# Fitting a nanobody to a helical face of a type 12 methyltransferase

A helix that mixes small alanines and greasy leucines with charged side chains poses an awkward chemical problem. A binder must cover the nonpolar surface while leaving nearby polar groups with either water or a partner. Here that helix belongs to a type 12 methyltransferase, possibly a single domain of it, and the binder is a 112-residue nanobody.

Target sequence: MITPDTKDWTWVLRARCPECGFDSRAIESGTVPALLRDNAAAWRSLLAEGEATRPRRRPDAWSTLEYACHVRDACRVYDERLTRMLTEDGPSYPNWDQDRTAEEDRYSEQDPARVATELVQAAERLAAHFERVSGEQWQRTGSRSDGAQFTVDSFARYFIHDPVHHLYDVTGNRAV

Starting nanobody: EVQLVESGGGLVQAGGSLRLSCVASGIDLGGSQQAWYRQPPGNERDWVATIGILFILYADSVKGRFTVSRDNAKNTLYLQMNSLEPEDTATYYCWDEERDIWGQGTLVTVSS

Predicted starting complex, target first:
């Protein structure tokens, strides 16, 4: 059984992550597209192991395949949120129920090769989207329904932690 | 001209250590991914390890024994190989992903 992740992760904007080593304070938001593409390439390499990625290594944690599906979908969710932040004034977007999505979309049953393609495409769309952000657009705001507040700048630096952290979850390798 | 040049190979006893270097010229390594591959005698080239901007990945067969690193100031990729086994005998190659270029390789022989 997967342990639900109910923690508020916005603290990573203020401190280095003690698990994966990521430090958003050292990240300029303009570098996020390159980091996201780099991260997506790592997931593609992991997924090249095919069916070996499907079994959970521990019963209380997702498999490599399930984490990859999550990263793909996180890119999609954050791309939608970015669109709203750039086109609406201060939008409030709902929390994303990651565990429910994983069950409803049957992550464990998806095809690793297809997931690799979809993940790379979703990451590229979001990376390209961030590359189009300029000037005062970085200061546009948005909030998550649980009260978390973002500018586009902090949103980018906050987001990139998720796929980086999940590489640590599957590999045990801290961010370099 | 763009080149990758490996060095540090040689003959080593099982259980020993070697450090391979891959010096780049004509490109900067730090903004892209590099990898080590190896080709055992009479076999296909096998992936060993990859280092990206923020990530490192290892093949299962070398985890815990090999460490990849990169020194951007010296424009050099390293592979530290510890607890070497005869099965590690191979020609080791470095590879730059962005430009799809390979070094000429350096031979590592691990004797029993």
């Amino acid at each position: 059984m997967i342990t639900p992740d109910t923690k508020d992760w916005t603290w990573v904007l203020r401190a280095r992550c003690p698990e994966c080593g990521f430090d958003s304070r050292a990240i300029e938001s303009g570098t996020v597209p390159a980091l996201l593409r780099d991260n997506a390439a790592a997931w593609r390499s992991l997924l090249a192991e095919g069916e070996a990625t499907r079994p959970r290594r521990r019963p209380d944690a997702w498999s490599t395949l399930e984490y990859a599906c999550h990263v793909r979908d996180a890119c999609r969710v954050y791309d939608e949120r970015l669109t709203r932040m750039l086109t609406e004034d201060g939008p409030s977007y709902p929390n994303w129920d990651q565990d429910r999505t994983a069950e409803e979309d049957r992550y464990s049953e998806q095809d690793p090769a297809r997931v690799a393609t979809e993940l790379v495409q979703a990451a590229e769309r979001l990376a390209a989207h961030f590359e189009r952000v300029s000037g005062e657009q970085w200061q546009r705001t948005g909030s998550r329904s649980d009260g978390a507040q973002f500018t586009v700048d902090s949103f980018a630096r906050y987001f990139i932690h998720d796929p980086v952290h999940h590489l640590y979850d599957v590999t045990g390798n801290r961010a370099v | 001209e763009v080149q990758l040049v490996e060095s540090g190979g040689g003959l080593v006893q099982a259980g020993g250590s070697l450090r391979l270097s891959c010096v780049a010229s004509g490109i900067d390594l730090g903004g892209s991914q590099q990898a080590w591959y190896r080709q055992p005698p009479g076999n296909e080239r096998d992936w060993v390890a990859t280092i990206g901007i923020l990530f490192i990945l290892y093949a299962d067969s070398v985890k815990g024994r090999f460490t990849v690193s990169r020194d951007n100031a010296k424009n050099t990729l390293y592979l530290q190989m510890n607890s070497l086994e005869p099965e590690d005998t191979a020609t080791y190659y470095c590879w730059d992903e962005e430009r799809d270029i390979w070094g000429q390789g350096t031979l590592v022989t691990v004797s029993s």

All structures and outcomes here are computed, and none has been confirmed by experiment. Residues are numbered sequentially along each chain, without an antibody numbering scheme.

The starting interface comes from the binder's CDR2 loop. Its Ile53 and Leu54 pack on the target's Leu35 and hydrogen bond through their backbones to the target's Asp38. Binder Phe55 lies against target Asp38, Ala42 and Leu167, and binder Leu57 covers target Ala42 and Leu46. Binder Ile56 reaches the target's Asn173 and Val176.

## CDR1 and CDR2 along the helix

The modeled complex suggests that Gln33Ile/Ile53Leu tightens binding relative to the starting nanobody. In CDR1, Gln33 only grazes the target's Asp38 and Ala41, whereas Ile33 packs on Ala41, a natural partner for a nonpolar side chain. Leu53 keeps the backbone bond to Asp38 and trades the target's Leu35 for Ala34. The pose shifts, bringing the binder's framework Trp47 onto target Ser45, Ala48 and Glu49, while Phe55 leaves Leu167 and Ile56 loses its bond to Asn173. Neither edit can be credited alone, and both carry forward into the best design so far.

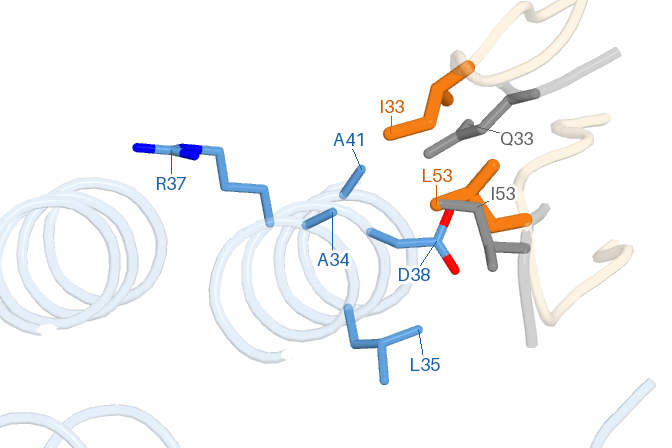
Gln33Ile/Ile53Leu near target Ala34, Leu35, Asp38 and Ala41, with old side chains gray, new ones orange and target residues blue. Only one of the repeated predictions is pictured each time, with dashes for its possible hydrogen bonds; the discussion ignores those that don't recur across predictions.

In this binder, Ile56Asn/Leu57Ile is predicted to reduce binding sharply. Ile56 now hardly reaches the target's Asn173, but Leu57 sits on the target's Ala42 and Leu46. After the edits, the model cannot place the binder with confidence. Isoleucine branches closer to the backbone and may fit that patch poorly, though Asn56 could also be responsible.

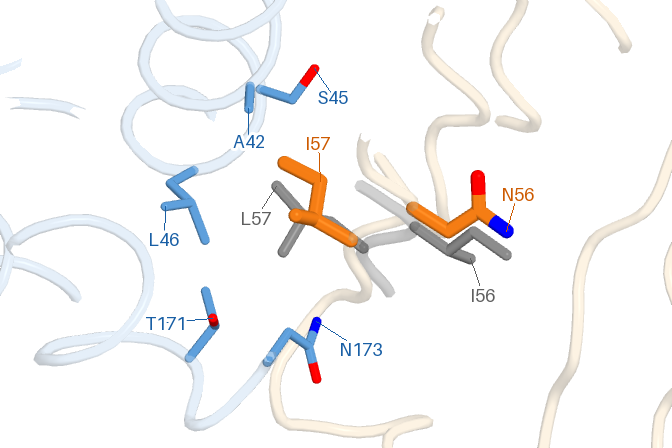
Ile56Asn/Leu57Ile with target Ala42, Leu46 and Asn173.

For Phe55Trp, the model expects binding to fall. The binder's Phe55 rests on target Asp38, Ala41 and Ala42. Tryptophan adds hydrogen bonds to Asp38, including its backbone, and reaches the target's Leu167, but gives up Ala41. Despite some new CDR2 contacts, the binder's Ile33 also leaves Ala41, and its Trp47 leaves Ser45 and Ala48. The larger ring may be buying local contacts at the expense of the wider fit.

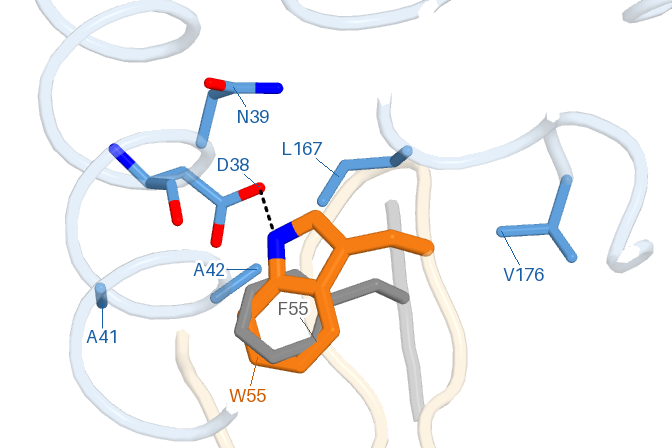
Phe55Trp beside target Asp38, Ala41, Ala42 and Leu167.

Carrying Leu57Arg, the nanobody is probably a far weaker binder than the best design so far. The leucine's packing on target Ala42 and Leu46 gives way to a complex with no reliable arrangement. A long, charged side chain seems ill suited to this nonpolar patch.

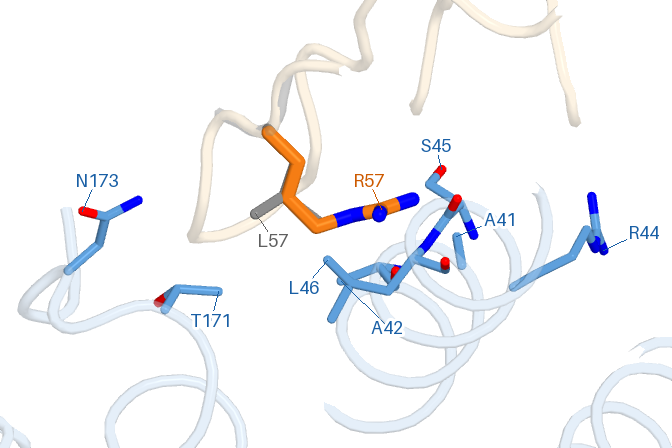
Leu57Arg laid onto the earlier design's pose, near target Ala42, Ser45 and Leu46.

## CDR2 and its neighbors in CDR3 and CDR1

As a result of Leu53Ile/Glu97Lys, much of the predicted affinity is lost. The binder's Glu97, in CDR3, forms a salt bridge with the target's Arg44, while Lys97 finds no lasting contact. Ile53 returns to target Leu35 without the backbone bond to Asp38. The pose moves, and the binder's Ile33 and Trp47 lose their hold on Ala41, Ser45 and Ala48. Putting a positive charge near arginine is a plausible cause, but this design cannot separate the two edits.

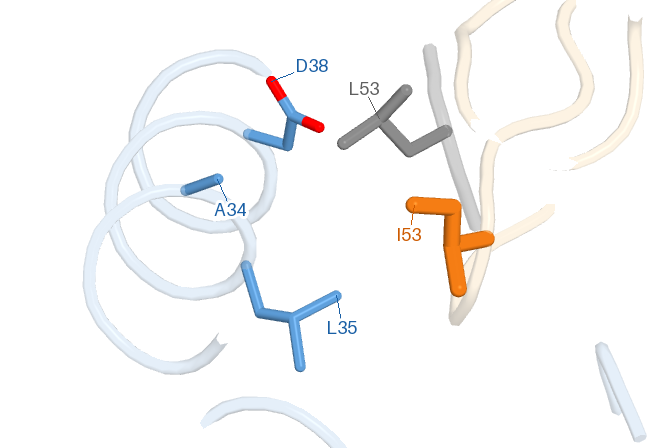
Leu53Ile, one of the two edits, with target Ala34, Leu35 and Asp38.

When Ile56Ser is introduced, the modeled complex is weaker. Both side chains only brush the target's Asn173, so the contacts do not explain the loss. Isoleucine may help to shape the binder's own loop.

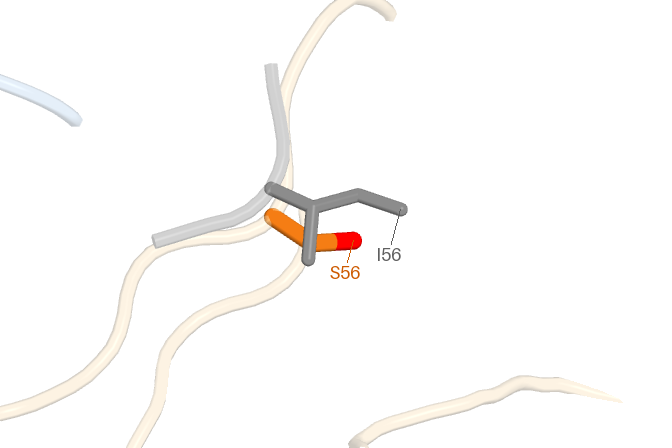
Ile56Ser, with no target residue close enough to draw.

The prediction suggests that Leu54Val greatly loosens binding. The binder's Leu54 packs on target Leu35, and its backbone hydrogen bonds to Asp38 and to the backbone of Val176. With valine, the model finds no trustworthy pose. The shorter, beta-branched side chain may fall short of Leu35 or disturb the backbone that makes those bonds.

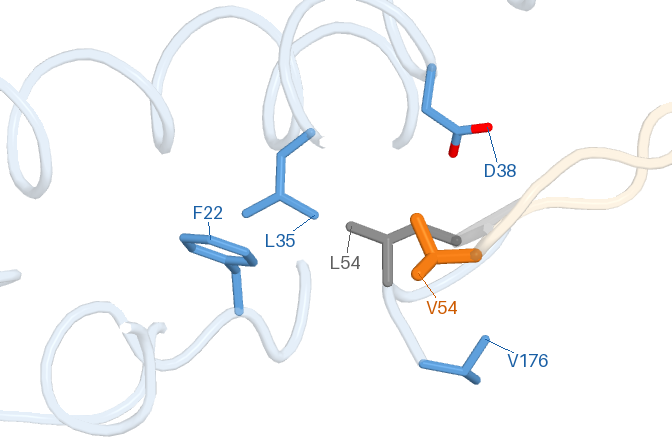
Leu54Val among target Phe22, Leu35, Asp38 and Val176.

In this binder, Gln34Leu gives a large boost to predicted binding. Neither residue at this CDR1 position makes a steady contact with the target. The gains appear in CDR3, where the binder's Trp95 now packs on target Arg44 and its Glu97 on Ala41. Leucine may therefore act indirectly, settling the binder's own packing so that CDR3 meets the helix better. The edit joins Ile33 and Leu53 in the best design so far.

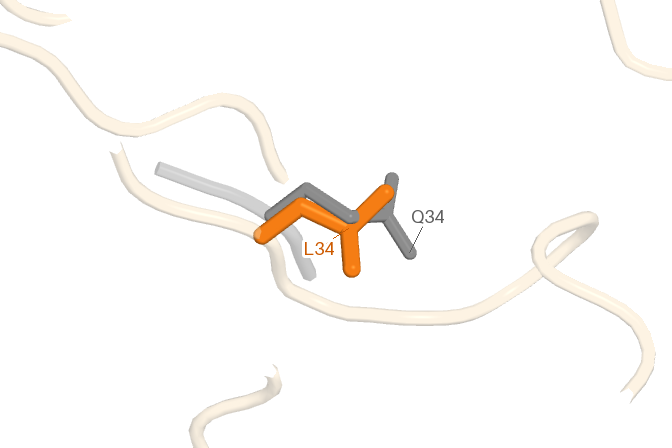
Gln34Leu, with no target residue within drawing range.

## The stretch from Asp38 to Glu49 on the target

For Thr50Leu/Leu53Met, the model expects binding to fall steeply. The binder's Thr50 hydrogen bonds to target Ser45, and its Leu53 packs on and bonds to Asp38. The edited binder cannot be placed reliably. Leucine lacks threonine's hydroxyl and takes more room, which could explain the result, although methionine may contribute.

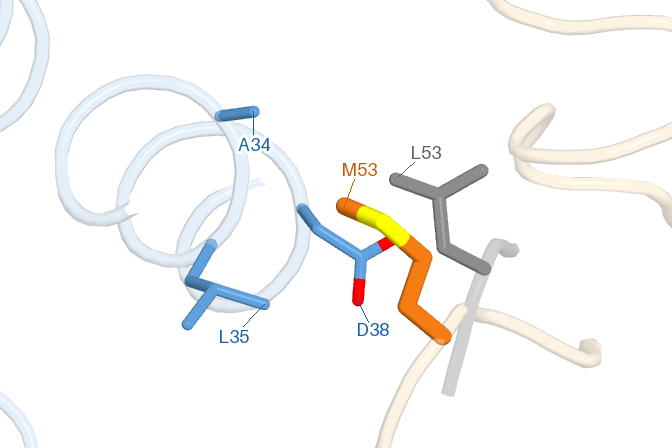
Leu53Met, one edit of the pair, near target Ala34, Leu35 and Asp38.

Carrying Ile33Met/Leu53His, the nanobody probably binds far more weakly than the best design so far. Met33 still packs on target Ala41, and His53 keeps the contacts with target Asp38 while adding a hydrogen bond. Elsewhere, the binder gains contacts with Ser45 and sheds a close approach between its Asp60 and the target's like-charged Glu49. However, the packing of Trp95 on Arg44 and Glu97 on Ala41 disappears. These contacts arrived with Gln34Leu, so their loss may matter, whichever edit causes it.

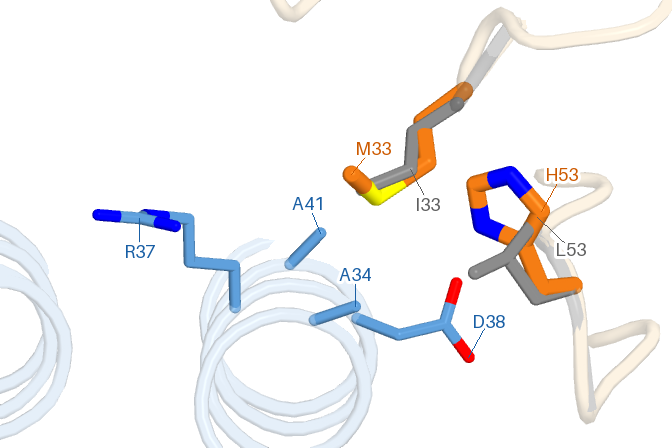
Ile33Met/Leu53His facing target Ala34, Arg37, Asp38 and Ala41.

With Gly52Arg/Ala59Ile, a great deal of computed affinity is lost. The binder's Gly52 just skims target Asp38, and its Ala59 just skims Glu49. Enlarging both leaves no dependable pose. Arginine might seem a good partner for aspartate, but a glycine so near the helix may have no room for a side chain. The share of Ile59 is unknown.

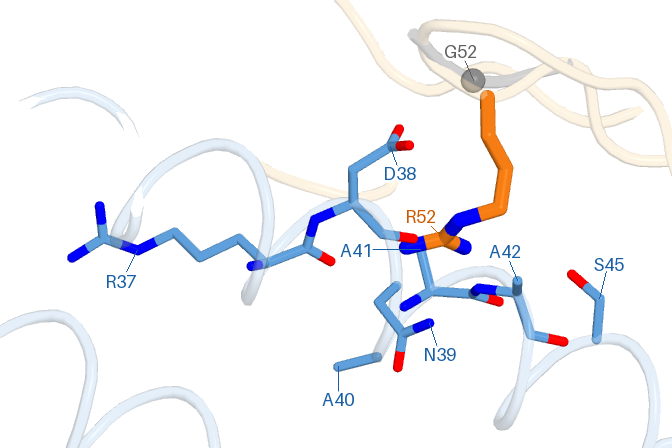
Gly52Arg laid onto the earlier design's pose, near target Asp38, Ala41 and Ala42.

When Thr50Arg/Tyr58Arg is introduced, the predicted complex is much weaker. Arg50 exchanges threonine's bond to target Ser45 for a salt bridge and hydrogen bond with Asp38, plus packing on Ala41 and Ala42. Arg58 loses tyrosine's faint touch on target Glu49. The pose shifts, taking the binder's Ile33 off Ala41 and its Trp47 off Ala48 and Glu49. The new salt bridge apparently cannot pay for the rearrangement.

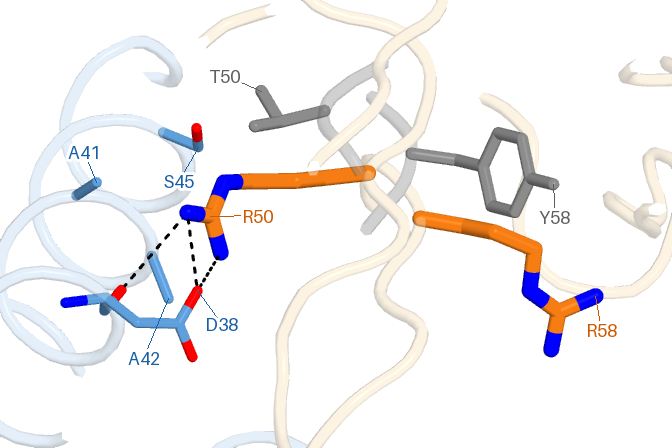
Thr50Arg/Tyr58Arg with target Asp38, Ala41, Ala42 and Ser45.

## The CDR2 loop over the target's Asp38 and Ala42

The modeled complex suggests that Phe55Trp, now made alongside Leu34, loosens binding greatly. Tryptophan keeps phenylalanine's packing on target Asp38, Ala41 and Ala42 and again adds hydrogen bonds to Asp38. The binder's Leu54, however, loses its backbone bond to that aspartate. In both backgrounds, the bigger ring seems to displace contacts worth more than its own.

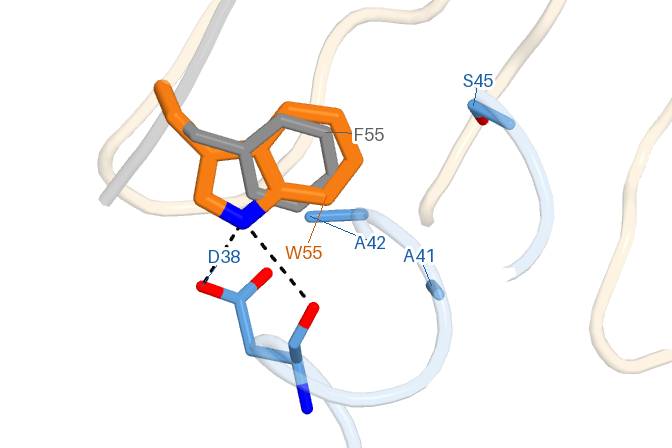
Phe55Trp against target Asp38, Ala41, Ala42 and Ser45.

In this binder, Leu57Ser is expected to reduce binding severely. With the leucine gone from target Ala42 and Leu46, the model settles on no convincing complex. Small, polar serine thus fares like large, charged arginine, which suggests that this patch needs a well-fitting nonpolar cover.

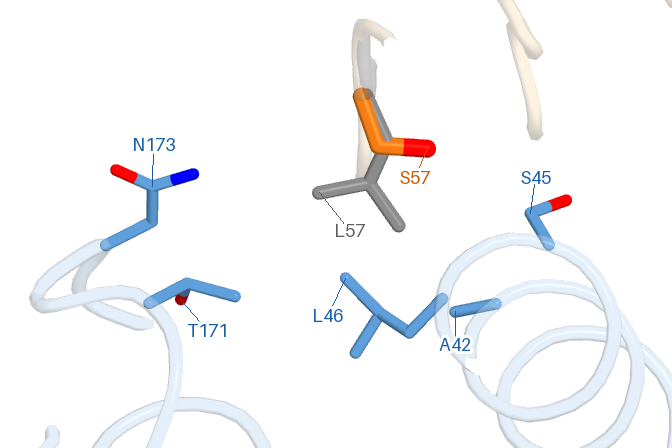
Leu57Ser laid onto the earlier design's pose, near target Ala42, Ser45 and Leu46.

For Leu53Asn, the model expects binding to hold at about the same level. Asparagine preserves the backbone bond and packing on target Asp38 and adds a further hydrogen bond. That bond may only repay the cost of taking an amide out of water. The best design so far keeps Leu53.

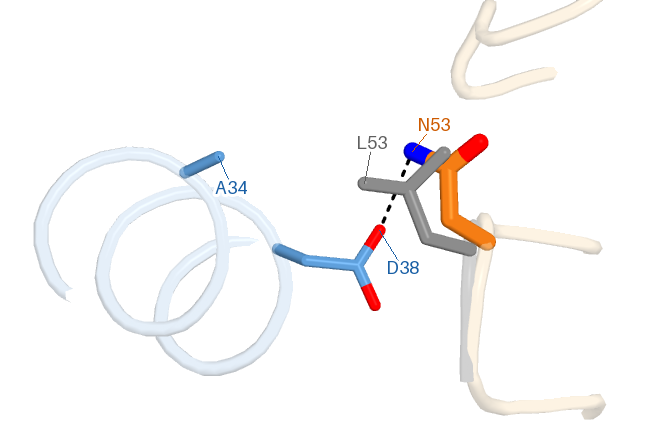
Leu53Asn next to target Ala34 and Asp38.

Carrying Gly52Tyr/Leu53Asn, the nanobody is probably a much weaker binder than the best design so far. The binder's Gly52 and Leu53 both lie by target Asp38, and replacing them leaves the pose uncertain. Since Asn53 alone makes little difference, tyrosine is the likely cause. This fits the idea that position 52 has little room for bulk.

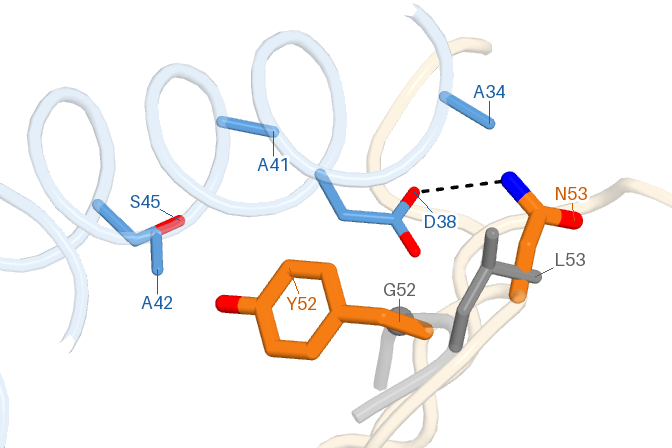
Gly52Tyr/Leu53Asn near target Ala34, Asp38, Ala41 and Ala42.

## What this target wants from a binder

The best design overall carries Gln33Ile/Gln34Leu/Ile53Leu. It has a confidently modeled interface and is predicted to bind far better than the starting nanobody.

Best design: EVQLVESGGGLVQAGGSLRLSCVASGIDLGGSILAWYRQPPGNERDWVATIGLLFILYADSVKGRFTVSRDNAKNTLYLQMNSLEPEDTATYYCWDEERDIWGQGTLVTVSS

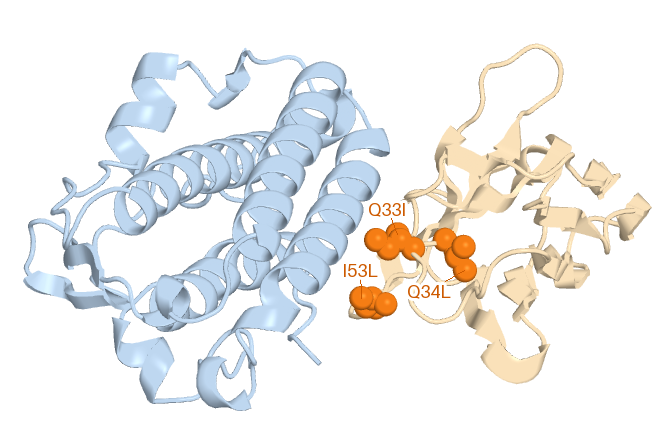
The whole final complex, with the target pale blue, the binder pale orange and the side chains that differ from the start as orange spheres.

The predictions favor nonpolar cover along the helix: binder Leu54 on target Leu35 and Val176, Phe55 on Ala41 and Ala42, and Leu57 on Ala42 and Leu46. The binder's Ile33 on Ala41 and Trp47 on Ser45, Ala48 and Glu49 extend that cover. They also favor leucine at binder position 34 and isoleucine over serine at 56, though neither makes much contact with the target.

The favored polar contacts are the binder's backbone at 53 and 54 bonding to target Asp38, its Thr50 bonding to Ser45, and its Glu97 pairing with Arg44 alongside Trp95. Position 53 accepts leucine or asparagine about equally.

The predictions disfavor bulk at binder position 52, valine at 54, tryptophan at 55, and polar or charged side chains at 57. On the weaker evidence of paired edits, they also argue against enlarging Thr50 or reversing the charge at 97. Extra hydrogen bonds to the target's Asp38 bring no predicted gain in any design here, so judge each new contact by what it costs the rest of the interface.